# Nanobody design against ribosomal protein eL30

The target is large ribosomal subunit protein eL30 from Pyrobaculum calidifontis: MIDIGRELQVAINTGKVIIGLRETKKSLLTGAPKLVIIAANAPRWAREDIEYYAKLAGVPIFTFPGSSIELGAAAKRPHKIMALAVVDPGQSEILKLVEHA

The starting binder is a nanobody (VHH): DVQLVESGGGLVQPGGSLRLSCAASGRTSSLKAMGWFRQAPGKEREFIGAIILRIDAVYYALSEKGRFTISRDNSKNTLYLQMNSLRPEDTAVYYCAATRGELTSIAELYDYWGQGTLVTVSS

A model of the two together, with the target as the first chain:
């Protein structure tokens, strides 16, 4: 069983995660990300924007089950996080969120 | 149609443990997430946590401090809530909920609800 909050923390602590909507989009253009996580309350324009770049890059998207406030808290940051990109999962199992069963 | 039935509530002393069960029956194949909420007297329903059924991924409320664990038995269509180190402020009616939509902390977005099981933590 995967604890979404815990695995995100492990990815941040042991891997490489890019934080923020603008930085996530920029990283998708370089081809570095393996997974994008977007907050449940992301406005339609932001979600469509991320979906467009993620599709071009062939990168899967996981919708975090909470708001941008909750995603920021799960990442142990003092600010809201609308989106983030996992470049290196490190020791986490975070990529299993988008695996086919 | 989906039916959810909670069980396992009761009276427990502070520091004690209880395991709640939620049996799901009916057209359960359409469900995407199941979870637990609680409601103390005079308060709004509070999200505890939920599981994404396809991938067995769990998300806990921000306020959760690791005393509660959600699990399930795929072969029995049963969701569990293990509650440890119980405190008087955990006294509430505990509800199982399920949705055909995405996992969320928002109670109003859950399609199916059980009747609830009362947990009382008191000496």
């Amino acid at each position: 069983m995967i604890d979404i909050g815990r695995e995100l923390q492990v990815a941040i602590n042991t891997g490489k995660v890019i934080i923020g909507l603008r930085e996530t989009k920029k990283s998708l253009l370089t081809g570095a990300p393996k997974l994008v996580i977007i907050a449940a309350n992301a406005p339609r324009w932001a979600r469509e924007d991320i979906e467009y770049y993620a599709k071009l890059a062939g990168v899967p998207i996981f919708t975090f089950p909470g708001s941008s406030i909750e995603l920021g808290a799960a990442a142990k940051r003092p600010h809201k996080i609308m989106a983030l990109a996992v470049v290196d999962p490190g020791q986490s199992e975070i990529l299993k969120l988008v695996e086919h069963a | 149609d989906v039916q959810l039935v909670e069980s396992g509530g009761g009276l427990v002393q502070p520091g004690g443990s209880l395991r709640l069960s939620c049996a799901a029956s009916g057209r359960t194949s359409s469900l995407k997430a199941m979870g637990w909420f609680r409601q103390a007297p005079g308060k709004e329903r509070e999200f505890i946590g939920a599981i994404i059924l396809r991938i067995d991924a769990v998300y806990y409320a921000l306020s959760e401090k690791g005393r509660f664990t959600i699990s399930r038995d795929n072969s029995k269509n049963t969701l569990y809530l293990q509650m440890n180190s119980l405190r008087p402020e955990d006294t509430a009616v505990y509800y199982c909920a399920a949705t055909r939509g995405e996992l969320t902390s928002i109670a109003e977005l859950y399609d199916y609800w059980g009747q609830g099981t009362l947990v009382t933590v008191s000496s």

The site comprises the target's N-terminus, its Phe62 to Glu70 stretch and its C-terminal end. Binder CDR2 residues Asp56 and Val58 form backbone hydrogen bonds with the N-terminal segment, while their neighbours reach target Phe62, Phe64, Leu97 and Glu99. CDR3 meets target Pro65, and the framework touches target Asp3 and Glu70. Numbering is sequential along each chain and follows no antibody scheme.

Every structure and every verdict on binding here comes from prediction, with nothing measured. Each candidate is made from the parent, the best design so far.

1. I106K puts a charge in place of a CDR3 isoleucine that has no stable contact with the target. By the model, binding is about as likely as before, and the parent stays. The lysine finds no lasting partner either, which probably explains the indifference.

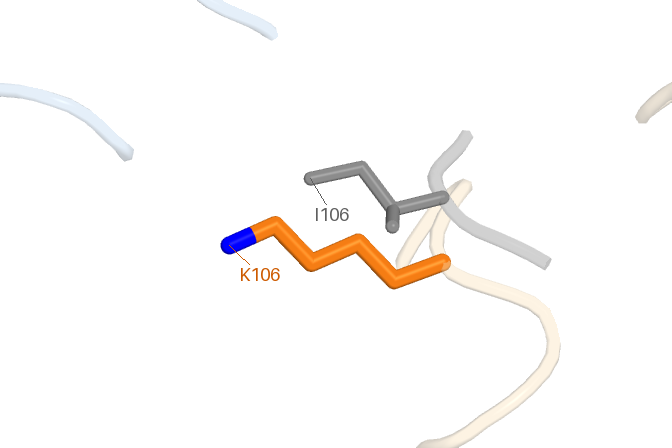
Close-up of I106K, with the old side chain gray and the new one orange; target residues, blue when shown, are too distant to appear. Only one of the repeated predictions is pictured each time, with dashes for its possible hydrogen bonds; the text follows the consensus of the predictions, so the two can differ.

2. Y59I replaces the CDR2 tyrosine that lies against target Ile4, Phe64 and Pro65. The model rates this candidate far less likely to bind, and it is dropped. Isoleucine keeps the latter two contacts but misses Ile4, and binder Leu62 leaves target Glu70. A short, branched side chain seems to cover this hydrophobic patch less well than a ring.

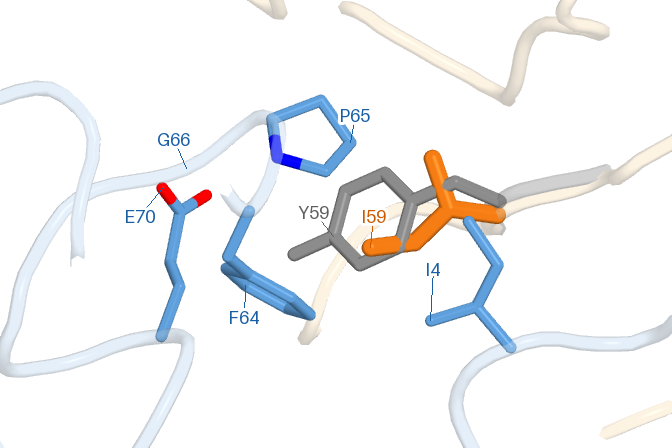
Y59I beside target Ile4, Phe64, Pro65, Gly66 and Glu70.

3. S105H changes a CDR3 serine that grazes target Pro65 and Glu70. Binding is predicted to be less likely, so serine stays. Histidine adds only a faint touch on target Gly66, while binder Leu62 loses target Glu70. The ring may be too bulky to settle against this loop.

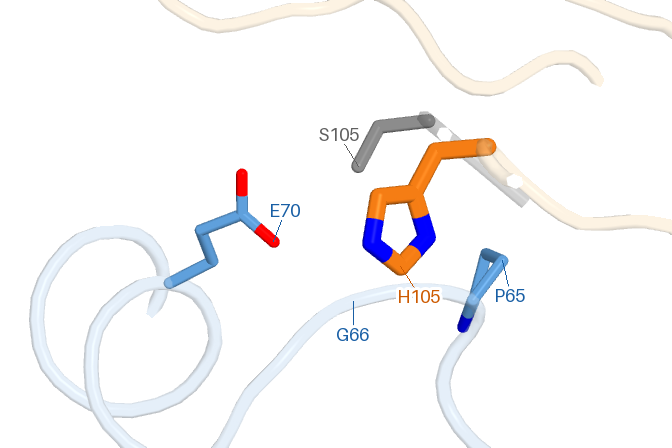
S105H with target Pro65, Gly66 and Glu70.

4. Y59L tries leucine in place of the tyrosine contacting target Ile4, Phe64 and Pro65. The candidate is less likely to bind, by the model, and is set aside. Leucine loses target Ile4 as isoleucine does, though at a smaller cost. Both results suggest that hydrophobicity alone cannot substitute for tyrosine's shape and reach.

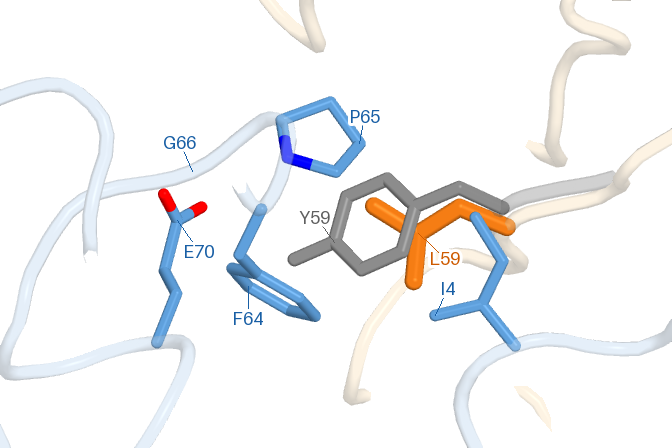
Y59L among target Ile4, Phe64, Pro65, Gly66 and Glu70.

5. S105T adds a methyl group to the serine at the edge of target Pro65 and Glu70. The model finds binding more likely, and this becomes the parent. Threonine only brushes Pro65, so the contacts do not explain the gain; its branching may help steady CDR3.

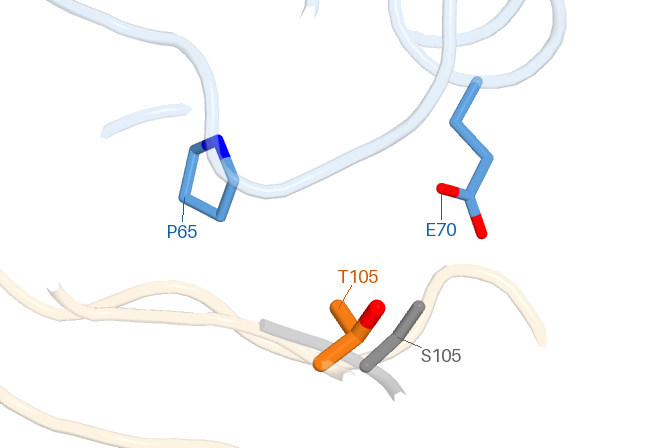
S105T next to target Pro65 and Glu70.

6. V58F enlarges the CDR2 valine that rests on target Met1 and Asp3 and pairs its backbone with target Ile2 and Ile4. This candidate is computed to be less likely to bind and is not kept. The backbone bonds survive and some new contacts form, but binder Ile51 loses target Met1 and binder Tyr60 loses target Asp3. The ring probably disturbs its neighbours' packing.

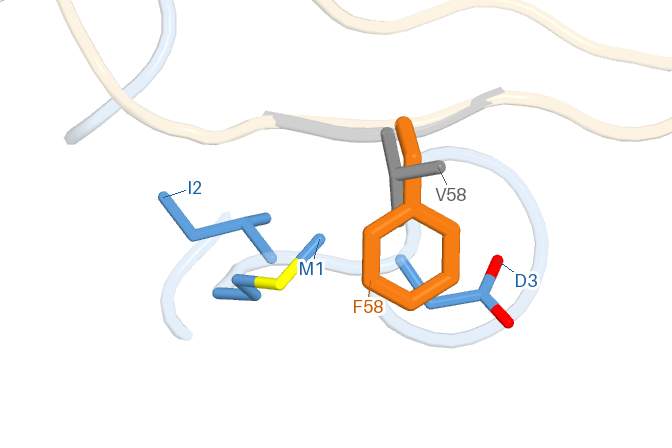
V58F against target Met1, Ile2 and Asp3.

7. V58W puts tryptophan in place of that same valine alongside target Met1 to Ile4. Binding becomes far less likely in the model, and valine stays. Binder Ile51 and Tyr60 again lose their contacts, and residue 58 itself leaves target Asp3. Since the backbone bonds persist, side-chain bulk is the likely problem.

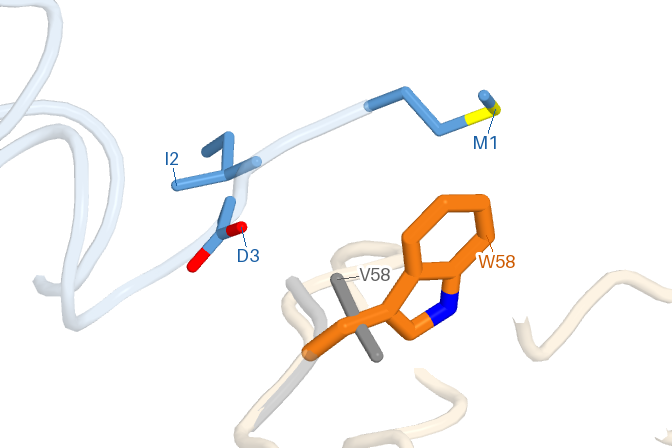
V58W against target Met1, Ile2 and Asp3.

8. R54H replaces a CDR2 arginine that, in this parent, hydrogen-bonds to the backbone of target His100. The predicted likelihood of binding hardly moves, and the parent stands. Histidine only skims target Glu99 and Ala101. New contacts elsewhere, including a hydrogen bond from binder Glu102 to target Thr63, may offset the loss.

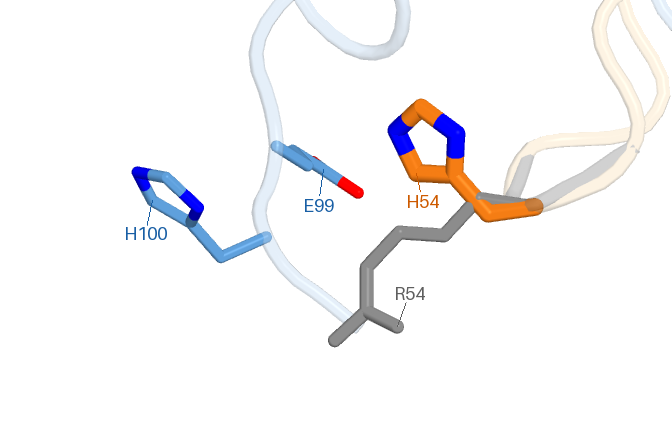
R54H near target Glu99 and His100.

9. I55V shortens the CDR2 isoleucine that leans on target Leu97. The result is more likely to bind, by the model, and is carried forward with S105T. Valine lightly touches target Ile2, Lys96 and Leu97, while binder Arg54 gains a hydrogen bond to the Leu97 backbone. The smaller side chain may give the arginine room to approach.

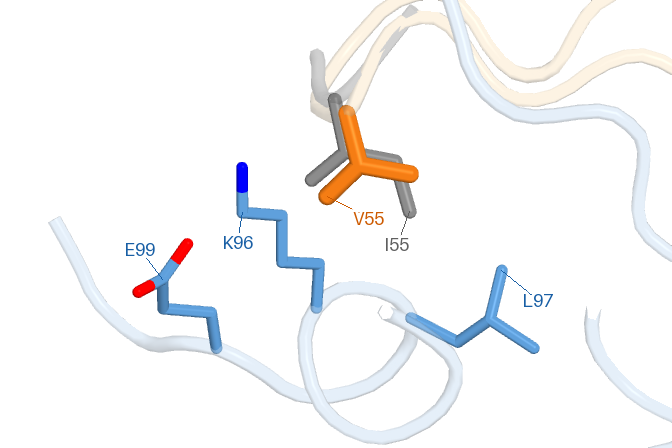
I55V with target Lys96, Leu97 and Glu99.

10. R54L, D56R and V58A alter CDR2 together. In the parent, Arg54 bonds to the backbone of target Leu97 and Glu99, Asp56 touches target Met1, and Val58 touches target Met1 and Asp3. The model judges the candidate far less likely to bind, and it is discarded. Backbone pairing holds, but Leu54 trades the arginine's hydrogen bonds for contact with target His100, Arg56 leaves Met1, and Ala58 no longer reaches Asp3. Any of these losses could contribute.

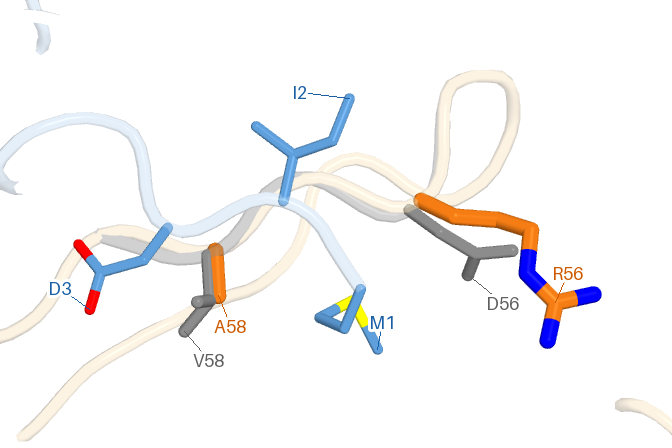
V58A and D56R beside target Met1, Ile2 and Asp3.

11. L103I moves the branch point of the CDR3 leucine sitting on target Pro65. Modelled binding is about equally likely, so the parent is unchanged. Isoleucine keeps the contact, and binder Thr105 gains a backbone hydrogen bond with the proline. Either aliphatic shape appears acceptable.

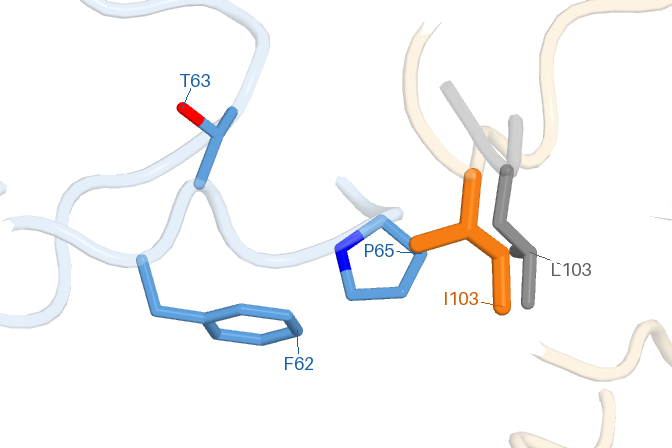
L103I with target Phe62, Thr63 and Pro65.

12. S30R, L103I and T104S span CDR1 and CDR3. Binder Ser30 has no lasting target contact, Leu103 rests on target Pro65, and Thr104 grazes it. By the model, binding is slightly more likely, and all three replacements enter the parent. The new residues keep the old contact pattern, and Thr105 gains its backbone bond to Pro65. L103I alone gives that bond without a clear benefit, so the source of the small gain is unresolved.

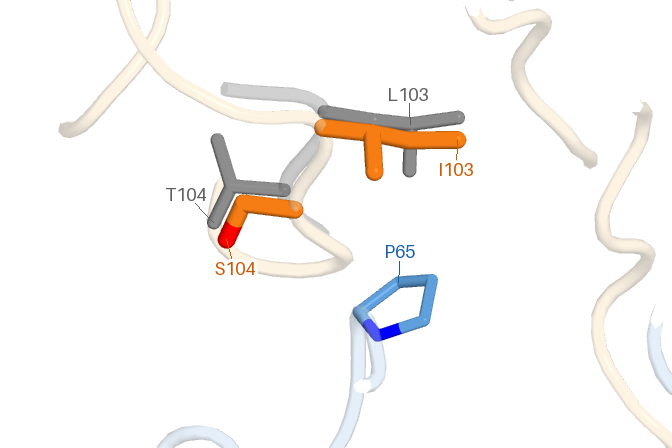
L103I and T104S around target Pro65.

13. I51L, A57I and T105H change binder residues that contact, respectively, target Met1, target Ile2 and Ile4, and target Pro65. The candidate is predicted to be far less likely to bind and goes no further. The model cannot place it reliably, so its contacts cannot be interpreted. Histidine at 105 is already unfavorable in candidate 3, but the CDR2 replacements may also matter.

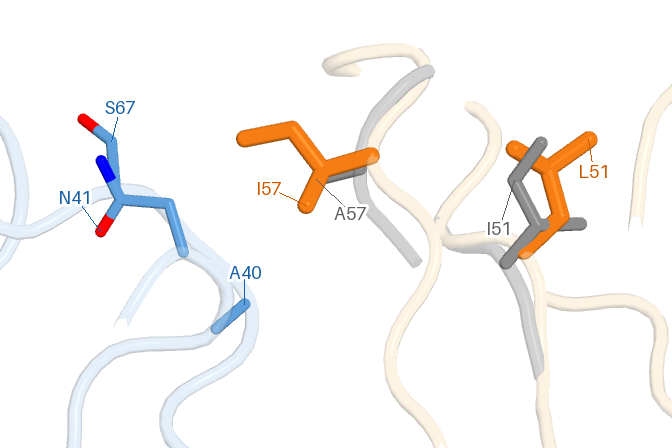
A57I and I51L, with the old binder laid onto the new pose, near target Ala40, Asn41 and Ser67.

14. V58M, S104W and T105F enlarge the valine beside the target's N-terminus and two small CDR3 residues at target Pro65. Binding is far less likely, by the model, and the parent is retained. No dependable arrangement of the complex emerges. Crowding would fit the earlier results at 58 and 105, although no single replacement can be blamed.

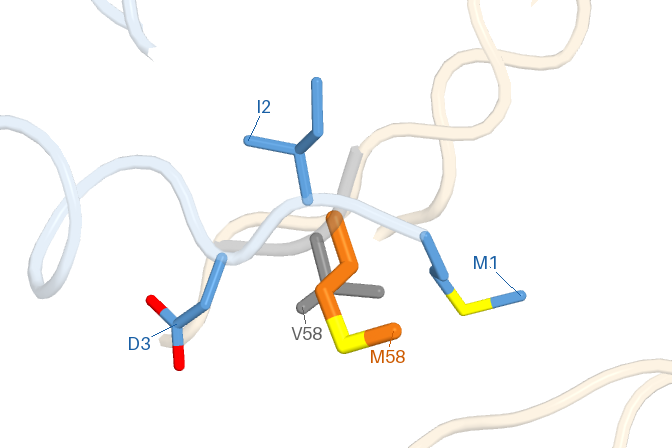
V58M with target Met1, Ile2 and Asp3.

15. L109N swaps a CDR3 leucine with no persistent target contact for a polar residue. The model sees essentially the same chance of binding, and leucine stays. Asparagine also makes no stable contact, suggesting that this position contributes little to recognition.

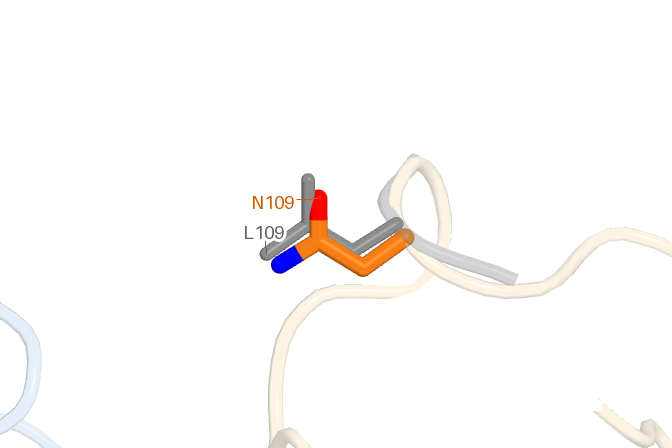
L109N, with no target residue near enough to draw.

16. I52F, V55K and T105N affect both contacting loops. Binder Ile52 lies on target Phe62, Val55 brushes target Ile2, Lys96 and Glu99, and Thr105 both touches and bonds to target Pro65. The candidate comes out far less likely to bind in the model and is rejected. Phe52 adds target Ile4, Lys55 bonds to the backbone of target Leu97, and Asn105 bonds to target Glu70. However, binder Arg54 loses its bonds to the target backbone and residue 105 stops packing against Pro65. These losses may outweigh the gains, but the three effects cannot be separated.

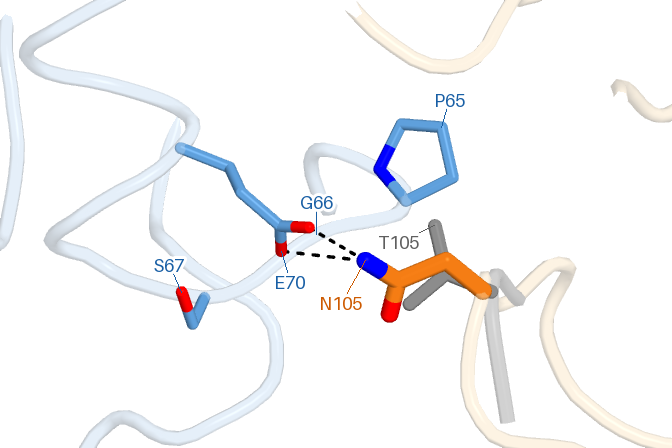
T105N beside target Pro65, Gly66, Ser67 and Glu70.

The best design is candidate 12, which carries S30R, I55V, L103I, T104S and S105T. Its interface is confidently predicted, and the model rates it far more likely to bind than the start.

Its sequence is: DVQLVESGGGLVQPGGSLRLSCAASGRTSRLKAMGWFRQAPGKEREFIGAIILRVDAVYYALSEKGRFTISRDNSKNTLYLQMNSLRPEDTAVYYCAATRGEISTIAELYDYWGQGTLVTVSS

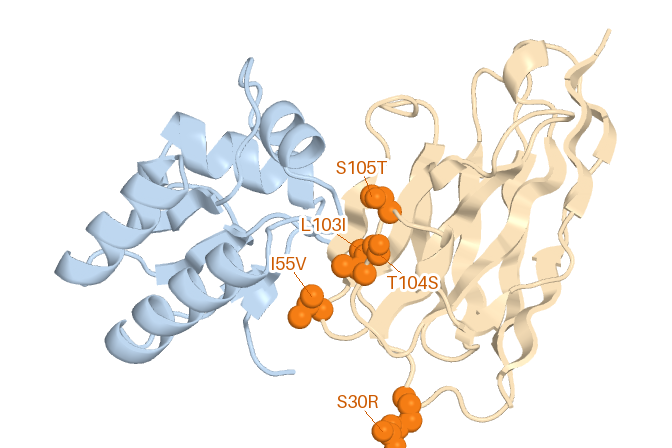
The whole final complex, with the target pale blue, the binder pale orange and side chains that differ from the start as orange spheres.

The predictions favor a binder whose CDR2 backbone pairs with the target's N-terminus through positions 56 and 58. Valine suits 58, apparently leaving room for binder Ile51 and Tyr60 to reach target Met1 and Asp3. Tyrosine is preferred at 59, over target Phe64 and Pro65, while binder Ile52 covers target Phe62. Valine is favored over isoleucine at 55, beside an Arg54 that bonds to the target's C-terminal backbone, although histidine at 54 is tolerated in an earlier parent. In CDR3, target Pro65 is best met by leucine or isoleucine at 103 and threonine at 105. Binder positions 106 and 109 accept the polar replacements tried. The predictions argue against aromatic bulk at 58, leucine or isoleucine at 59 and histidine at 105, and suggest that extra contacts are little help when established ones are disrupted.